# Changes to a nanobody against a DUF2384 domain-containing protein

Target, a DUF2384 domain-containing protein: MLEFTAEQLERLEKVREDEVIEKLLLEVREHDPAWLAQIGEWPAYRYLKAQRDDAWAFGIKDPEMVELFMRYSLMTPGFQKEPQFIKWMQRPVADSPEQRFRDYDSIMQYLQALAEWPSAK

Starting nanobody, numbered sequentially along the chain: EVQLVESGGGVVQPGGSLRLSCAASGFTLEIIIMYWYRQAAGIERELIASIFPTGNTHYVDSVKGRFTISRDNSENTMYLQMNSLRAEDTGLYYCAAFAIDLANPLDYEDYWGQGTLVTVSS

Here is the predicted structure of the unmutated complex.
């Protein structure tokens, strides 16, 4: 096994970080190219990087949950600044910020499912 | 009047089992998440399990495989089946509920029971 220097480890981490952002940008190009054309590739990249930083600031470290947070930022820009989201993340109803965000996602999915199955039955 | 009432606590030997119940009454809001918390003497209250109306569950690592949370929506009751009990499971067990107004989901409230005591000792 090759021994990695601190500089090589940092470079590998940056490659992994860029891969997630590039993955999300590819999805935006496919599903909302007009938005990307209006904003520009570099501003969109910087936007996604800033959203990842916000997830870390909330204490969300698990890579799958960080990616989910970034996906929320694409679908509902600014969601993490809404007073109700901030209040939710501050509640002592789960043992970690990751679990609080996972529960938030579960509530949003439940509410969305109710909206897709209206009482019009 | 909205109430959560726990029952089923008691004294048991290590390795034993208990089943806790939490009866919810008087709710006009939609109960979304129900929880079990526990509090040992001198320690902060800790979440141990949660359940959604779809049956989705979450457990902290210290109880996974030993405790099972379940919910009976027809009786408006939640249960905690506790197996393979250990001395460190001793504490006051609380039921809690998170409820929202489906017509206005930003209107939500948290509710707490009074607790039921579980003692695991020889």

All structures and outcomes here are computed predictions, and none has been checked by experiment.

## F98->L and P105->V

If F98->L and P105->V were made in CDR3 of the starting binder, our template, binding would be expected to remain untouched. Binder F98 lies against target W88 and I107, and leucine keeps only the W88 contact. Valine takes over the proline's contact with target L111, while binder Y108 loses touch with target K87. These losses appear to cost little, and the template stays as it is.

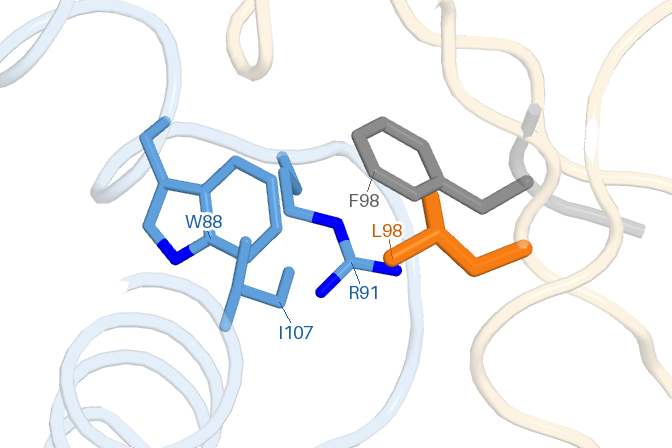
F98->L near target W88, R91 and I107, with the old side chain in gray, the new one in orange and target residues in blue. Dashes in these pictures mark polar contacts in a single prediction; only those that persist from model to model count as bonds in the text.

## H58->A

The predicted verdict on H58->A is reduced binding. In the template, this CDR2 histidine rests against target Q99 and forms a hydrogen bond with it. The candidate cannot be placed reliably on the target, so its contacts are unknown, but alanine's methyl group can neither make that bond nor fill the same space.

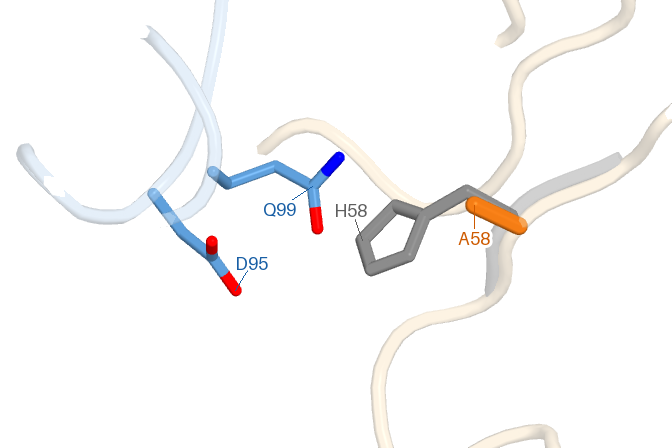
H58->A, laid onto the template's pose, near target D95 and Q99.

## F52->L

For F52->L, the computed call is worse. The ring of binder F52, in CDR2, covers S106 and I107 on a target helix, and with leucine no dependable binding geometry emerges. Leucine is also hydrophobic, which suggests that the size or flat shape of the ring matters here.

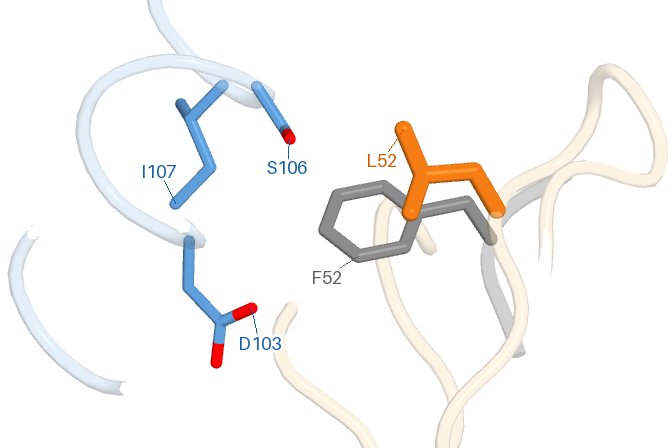
F52->L beside target D103, S106 and I107.

## F52->T

With F52->T, the binder is predicted to be looser than the template. Threonine is small and partly polar, and probably cannot replace the broad surface that phenylalanine presents to target S106 and I107. As with leucine, the modelled complex is too uncertain to show new contacts.

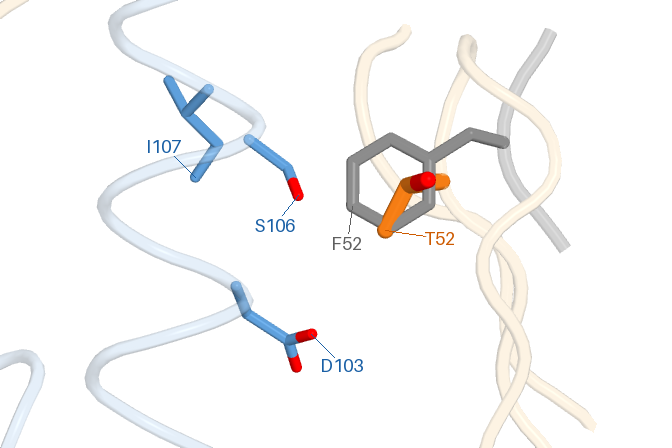
F52->T beside target D103, S106 and I107.

## H58->L and F98->E

Following H58->L and F98->E, the modelled complex shows impaired binding and has no well-defined arrangement. Leucine cannot make the histidine's hydrogen bond to target Q99, and glutamate brings a charge to the spot where binder F98 meets the nonpolar target residues W88 and I107. Either change, or both, could be responsible.

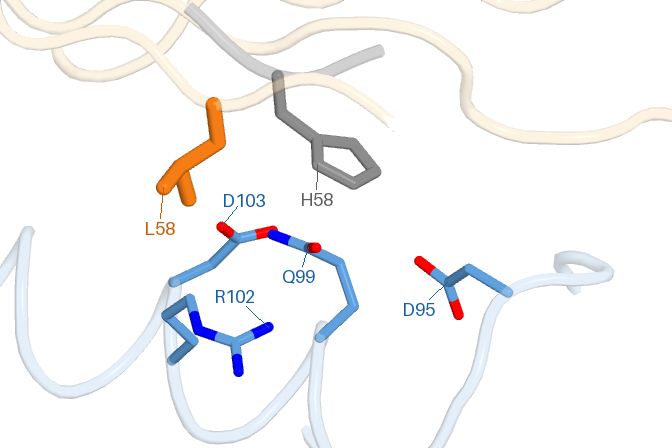
H58->L near target D95, Q99, R102 and D103.

## E30->F

After E30->F, the binder is predicted to bind more loosely. Binder E30, in CDR1, only grazes target Y110, and where the phenylalanine would sit is unresolved. So faint an original contact does not explain the loss.

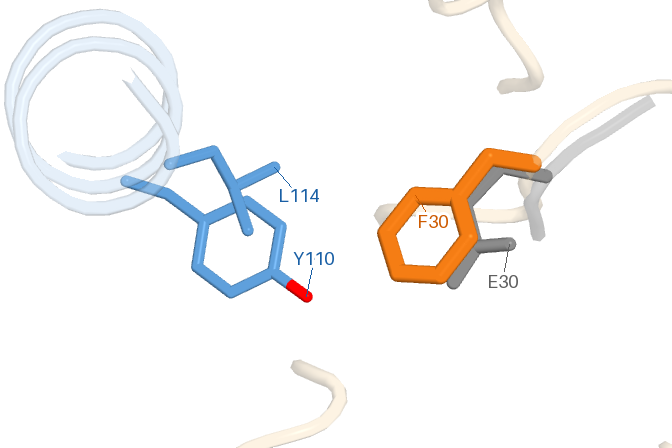
E30->F near target Y110 and L114.

## P105->V and L106->D

If P105->V and L106->D were made in CDR3, binding would be expected to stay the same. Valine still meets target L111, and aspartate lies against target Q84 as leucine does. Elsewhere, binder E30 gains a hydrogen bond to target Y110 and binder H58 reaches target R102, with no net benefit. The polar character of Q84 may be why a charge is tolerated beside it. Neither change is kept.

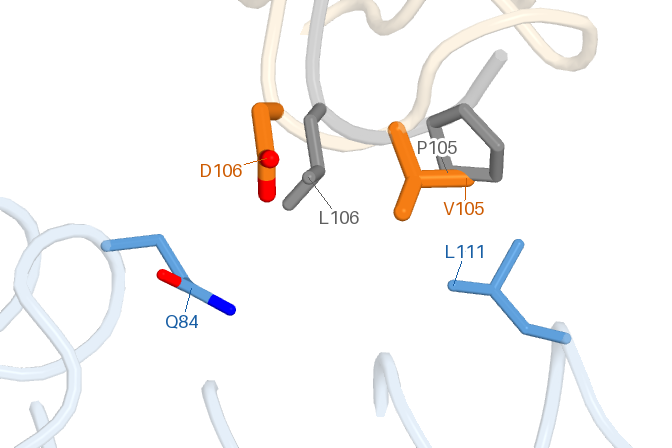
L106->D and P105->V with target Q84 and L111.

## H58->Y and Y108->E

The predicted verdict on H58->Y and Y108->E is reduced binding, with no trustworthy placement on the target. Tyrosine is longer than histidine and may not preserve the hydrogen bond to target Q99. In CDR3, glutamate removes the ring that binder Y108 lays against target Q84 and K87. The effects of the two changes cannot be separated.

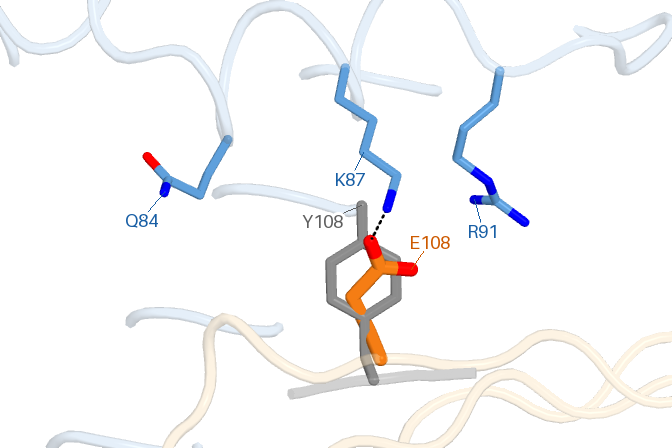
Y108->E near target Q84, K87 and R91.

## E30->F and I33->Q

For E30->F with I33->Q, both in CDR1, the computed call is worse. In the template, binder E30 skims target Y110 and binder I33 makes a hydrophobic contact with target I107; the candidate's contacts are uncertain. Since E30->F is unfavorable alone, this says little about the polar glutamine.

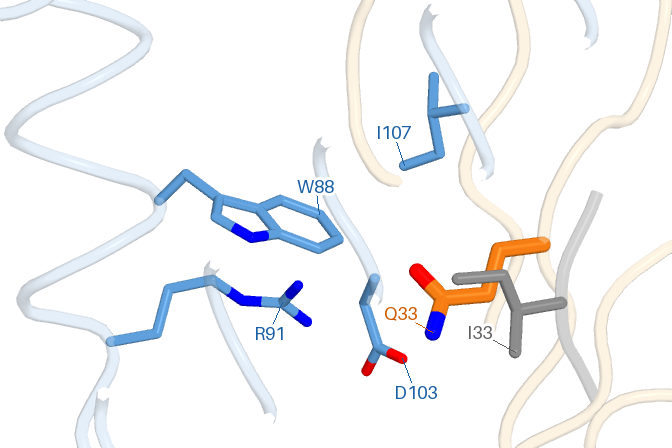
I33->Q among target W88, R91, D103 and I107.

## P53->E

With P53->E, the binder is expected to be looser than the template. This CDR2 proline sits against the ring of target Y110, and the candidate finds no convincing position on the target. A negative charge may be a poor partner for that aromatic surface.

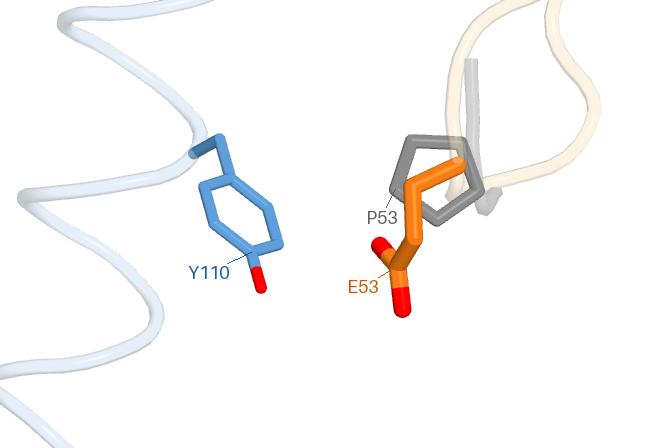
P53->E next to target Y110.

## L106->E

Following L106->E, the modelled complex shows unchanged binding, and the template is retained. Glutamate only brushes target Q84, where leucine makes fuller contact. At target Y110, binder E30 gains a hydrogen bond and binder T54 loses its contact. Together with the aspartate candidate, this suggests that position 106 does not need to be hydrophobic.

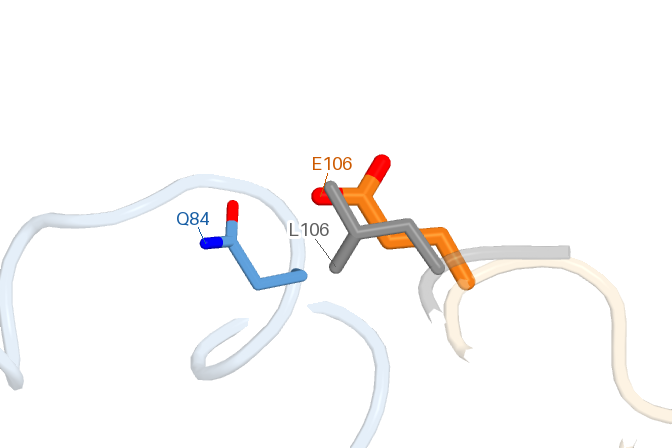
L106->E next to target Q84.

## P53->I and F98->L

After P53->I and F98->L, the binder is predicted to bind tighter, and this candidate becomes the template. Isoleucine keeps the proline's contact with target Y110. Leucine stays on target W88 but gives up target I107, which binder I33 also leaves. Meanwhile, binder F52 extends to target Y110 and binder Y108 to target R91. The gain may come from this resettling of neighbors, and neither change can be credited alone.

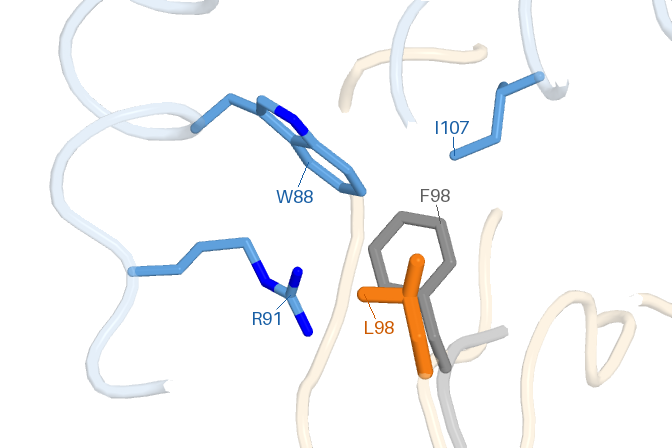
F98->L near target W88, R91 and I107.

## I53->N

If I53->N were made in the new template, binding would be expected to remain unaffected. Asparagine hardly reaches target Y110, but binder E30 now leans on that ring and binder H58 gains a hydrogen bond to target Q99, which may compensate. A neutral polar residue thus seems acceptable here. The template keeps I53.

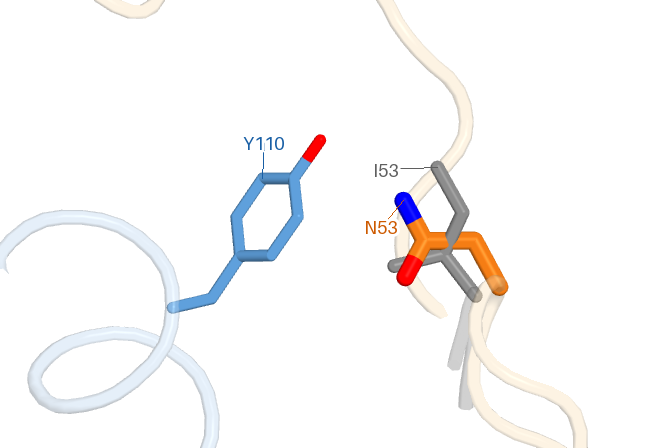
I53->N next to target Y110.

## I100->M and L106->Y

The predicted verdict on I100->M and L106->Y is improved binding, and both CDR3 changes enter the template. Binder I100 scarcely reaches target I107, whereas the longer, flexible methionine settles against it. Binder L106 by now touches target Q84, Y104 and M108, of which tyrosine keeps only Q84. Binder H58 also gains a hydrogen bond to target Q99, and binder L102 a contact with target Y110. Better coverage of I107 is a plausible cause, though methionine is not tried alone.

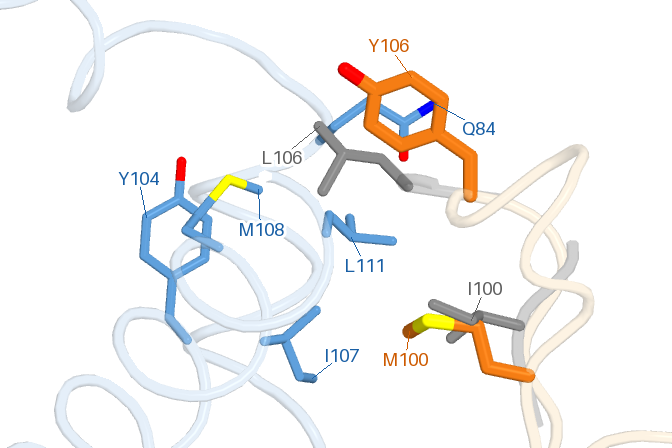
L106->Y and I100->M with target Q84, Y104, I107, M108 and L111.

## P105->W

For P105->W, the computed call is better, and the change is carried forward. Proline touches only target L111. Tryptophan keeps that contact and spreads across target Q84, W88, Y104 and M108. Its large indole ring probably fills a mostly hydrophobic hollow between helices, which neither proline nor the valine tried earlier can span.

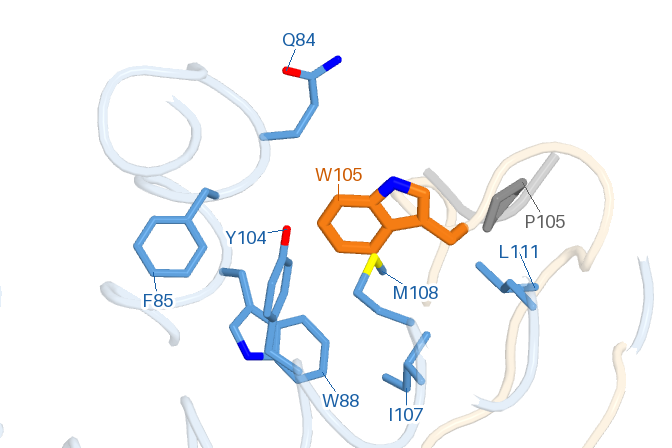
P105->W among target Q84, F85, W88, Y104, I107, M108 and L111.

## L98->V

With L98->V, the binder is predicted to be tighter than the template, which it replaces. Both side chains contact target W88, and the differences appear elsewhere. Binder I33 now meets W88 too, while in the binder's framework Y37 touches target A94 and L47 forms a backbone-to-backbone hydrogen bond with it. The shorter valine may let the body of the nanobody sit closer to this target loop.

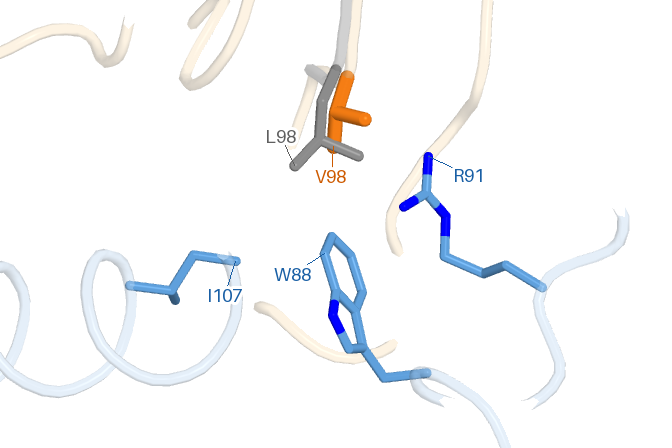
L98->V near target W88, R91 and I107.

## F52->M and V98->F

Following F52->M and V98->F, the modelled complex shows severely impaired binding, and neither change is kept. Binder F52 spans target S106, I107 and Y110, but methionine holds only S106. Phenylalanine at 98 adds target I107 to its W88 contact, yet binder I33 loses W88 and binder S50 loses a hydrogen bond to target Q99. Binder L102 shifts from target Y110 to L114, and new contacts from binder I32 to target Y110 and binder M100 to target L111 do not compensate. Losing the ring at 52 and restoring bulk at 98 may both contribute.

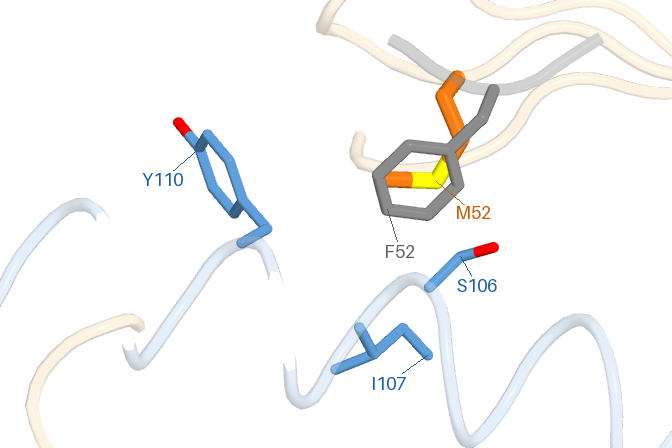
F52->M beside target S106, I107 and Y110.

## P53->I, F98->V, I100->M, P105->W and L106->Y together

The best design overall is the template that results from L98->V: EVQLVESGGGVVQPGGSLRLSCAASGFTLEIIIMYWYRQAAGIERELIASIFITGNTHYVDSVKGRFTISRDNSENTMYLQMNSLRAEDTGLYYCAAVAMDLANWYDYEDYWGQGTLVTVSS

It is predicted to bind far better than the starting nanobody, with moderate confidence in the modelled interface.

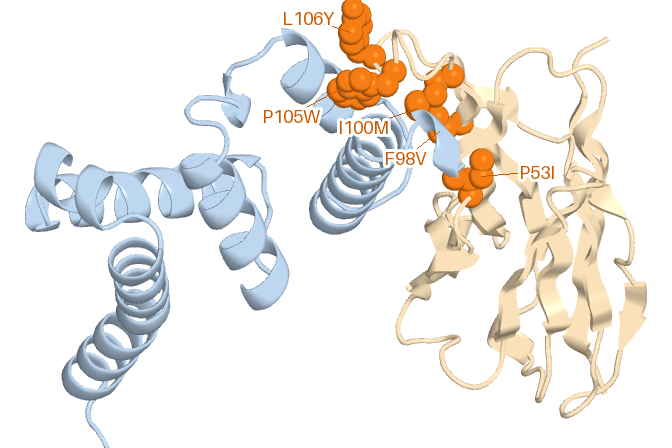
The whole final complex, with the target in pale blue, the binder in pale orange and side chains that differ from the start as orange spheres.

## What this target wants from a binder

The predictions favor hydrophobic coverage of the target's helical surface around W88, I107, Y110 and L111. On the binder, that means phenylalanine at 52, a large tryptophan at 105 and a compact valine at 98. Isoleucine at 53, methionine at 100 and tyrosine at 106 belong to favorable pairs of changes, so their individual worth is less certain. Position 53 also accepts asparagine, and in the starting design 106 accepts acidic residues.

Polar contacts surround this core in the final model. Binder H58 hydrogen-bonds to target Q99 and R102, binder S50 to target Q99, and binder Y35 to target D103. The backbone of binder L47 pairs with that of target A94. Binder D110 forms a salt bridge with target R91, and binder Y108 lies along target K87, W88 and R91.

The predictions disfavor leucine or threonine at binder position 52, alanine at 58, glutamate at 53 and phenylalanine at 30. Other replacements of H58, glutamine at 33, and glutamate at 98 or 108 appear only in unfavorable pairs, so the case against each is weaker. The combination most strongly disfavored is methionine at 52 with a return to phenylalanine at 98.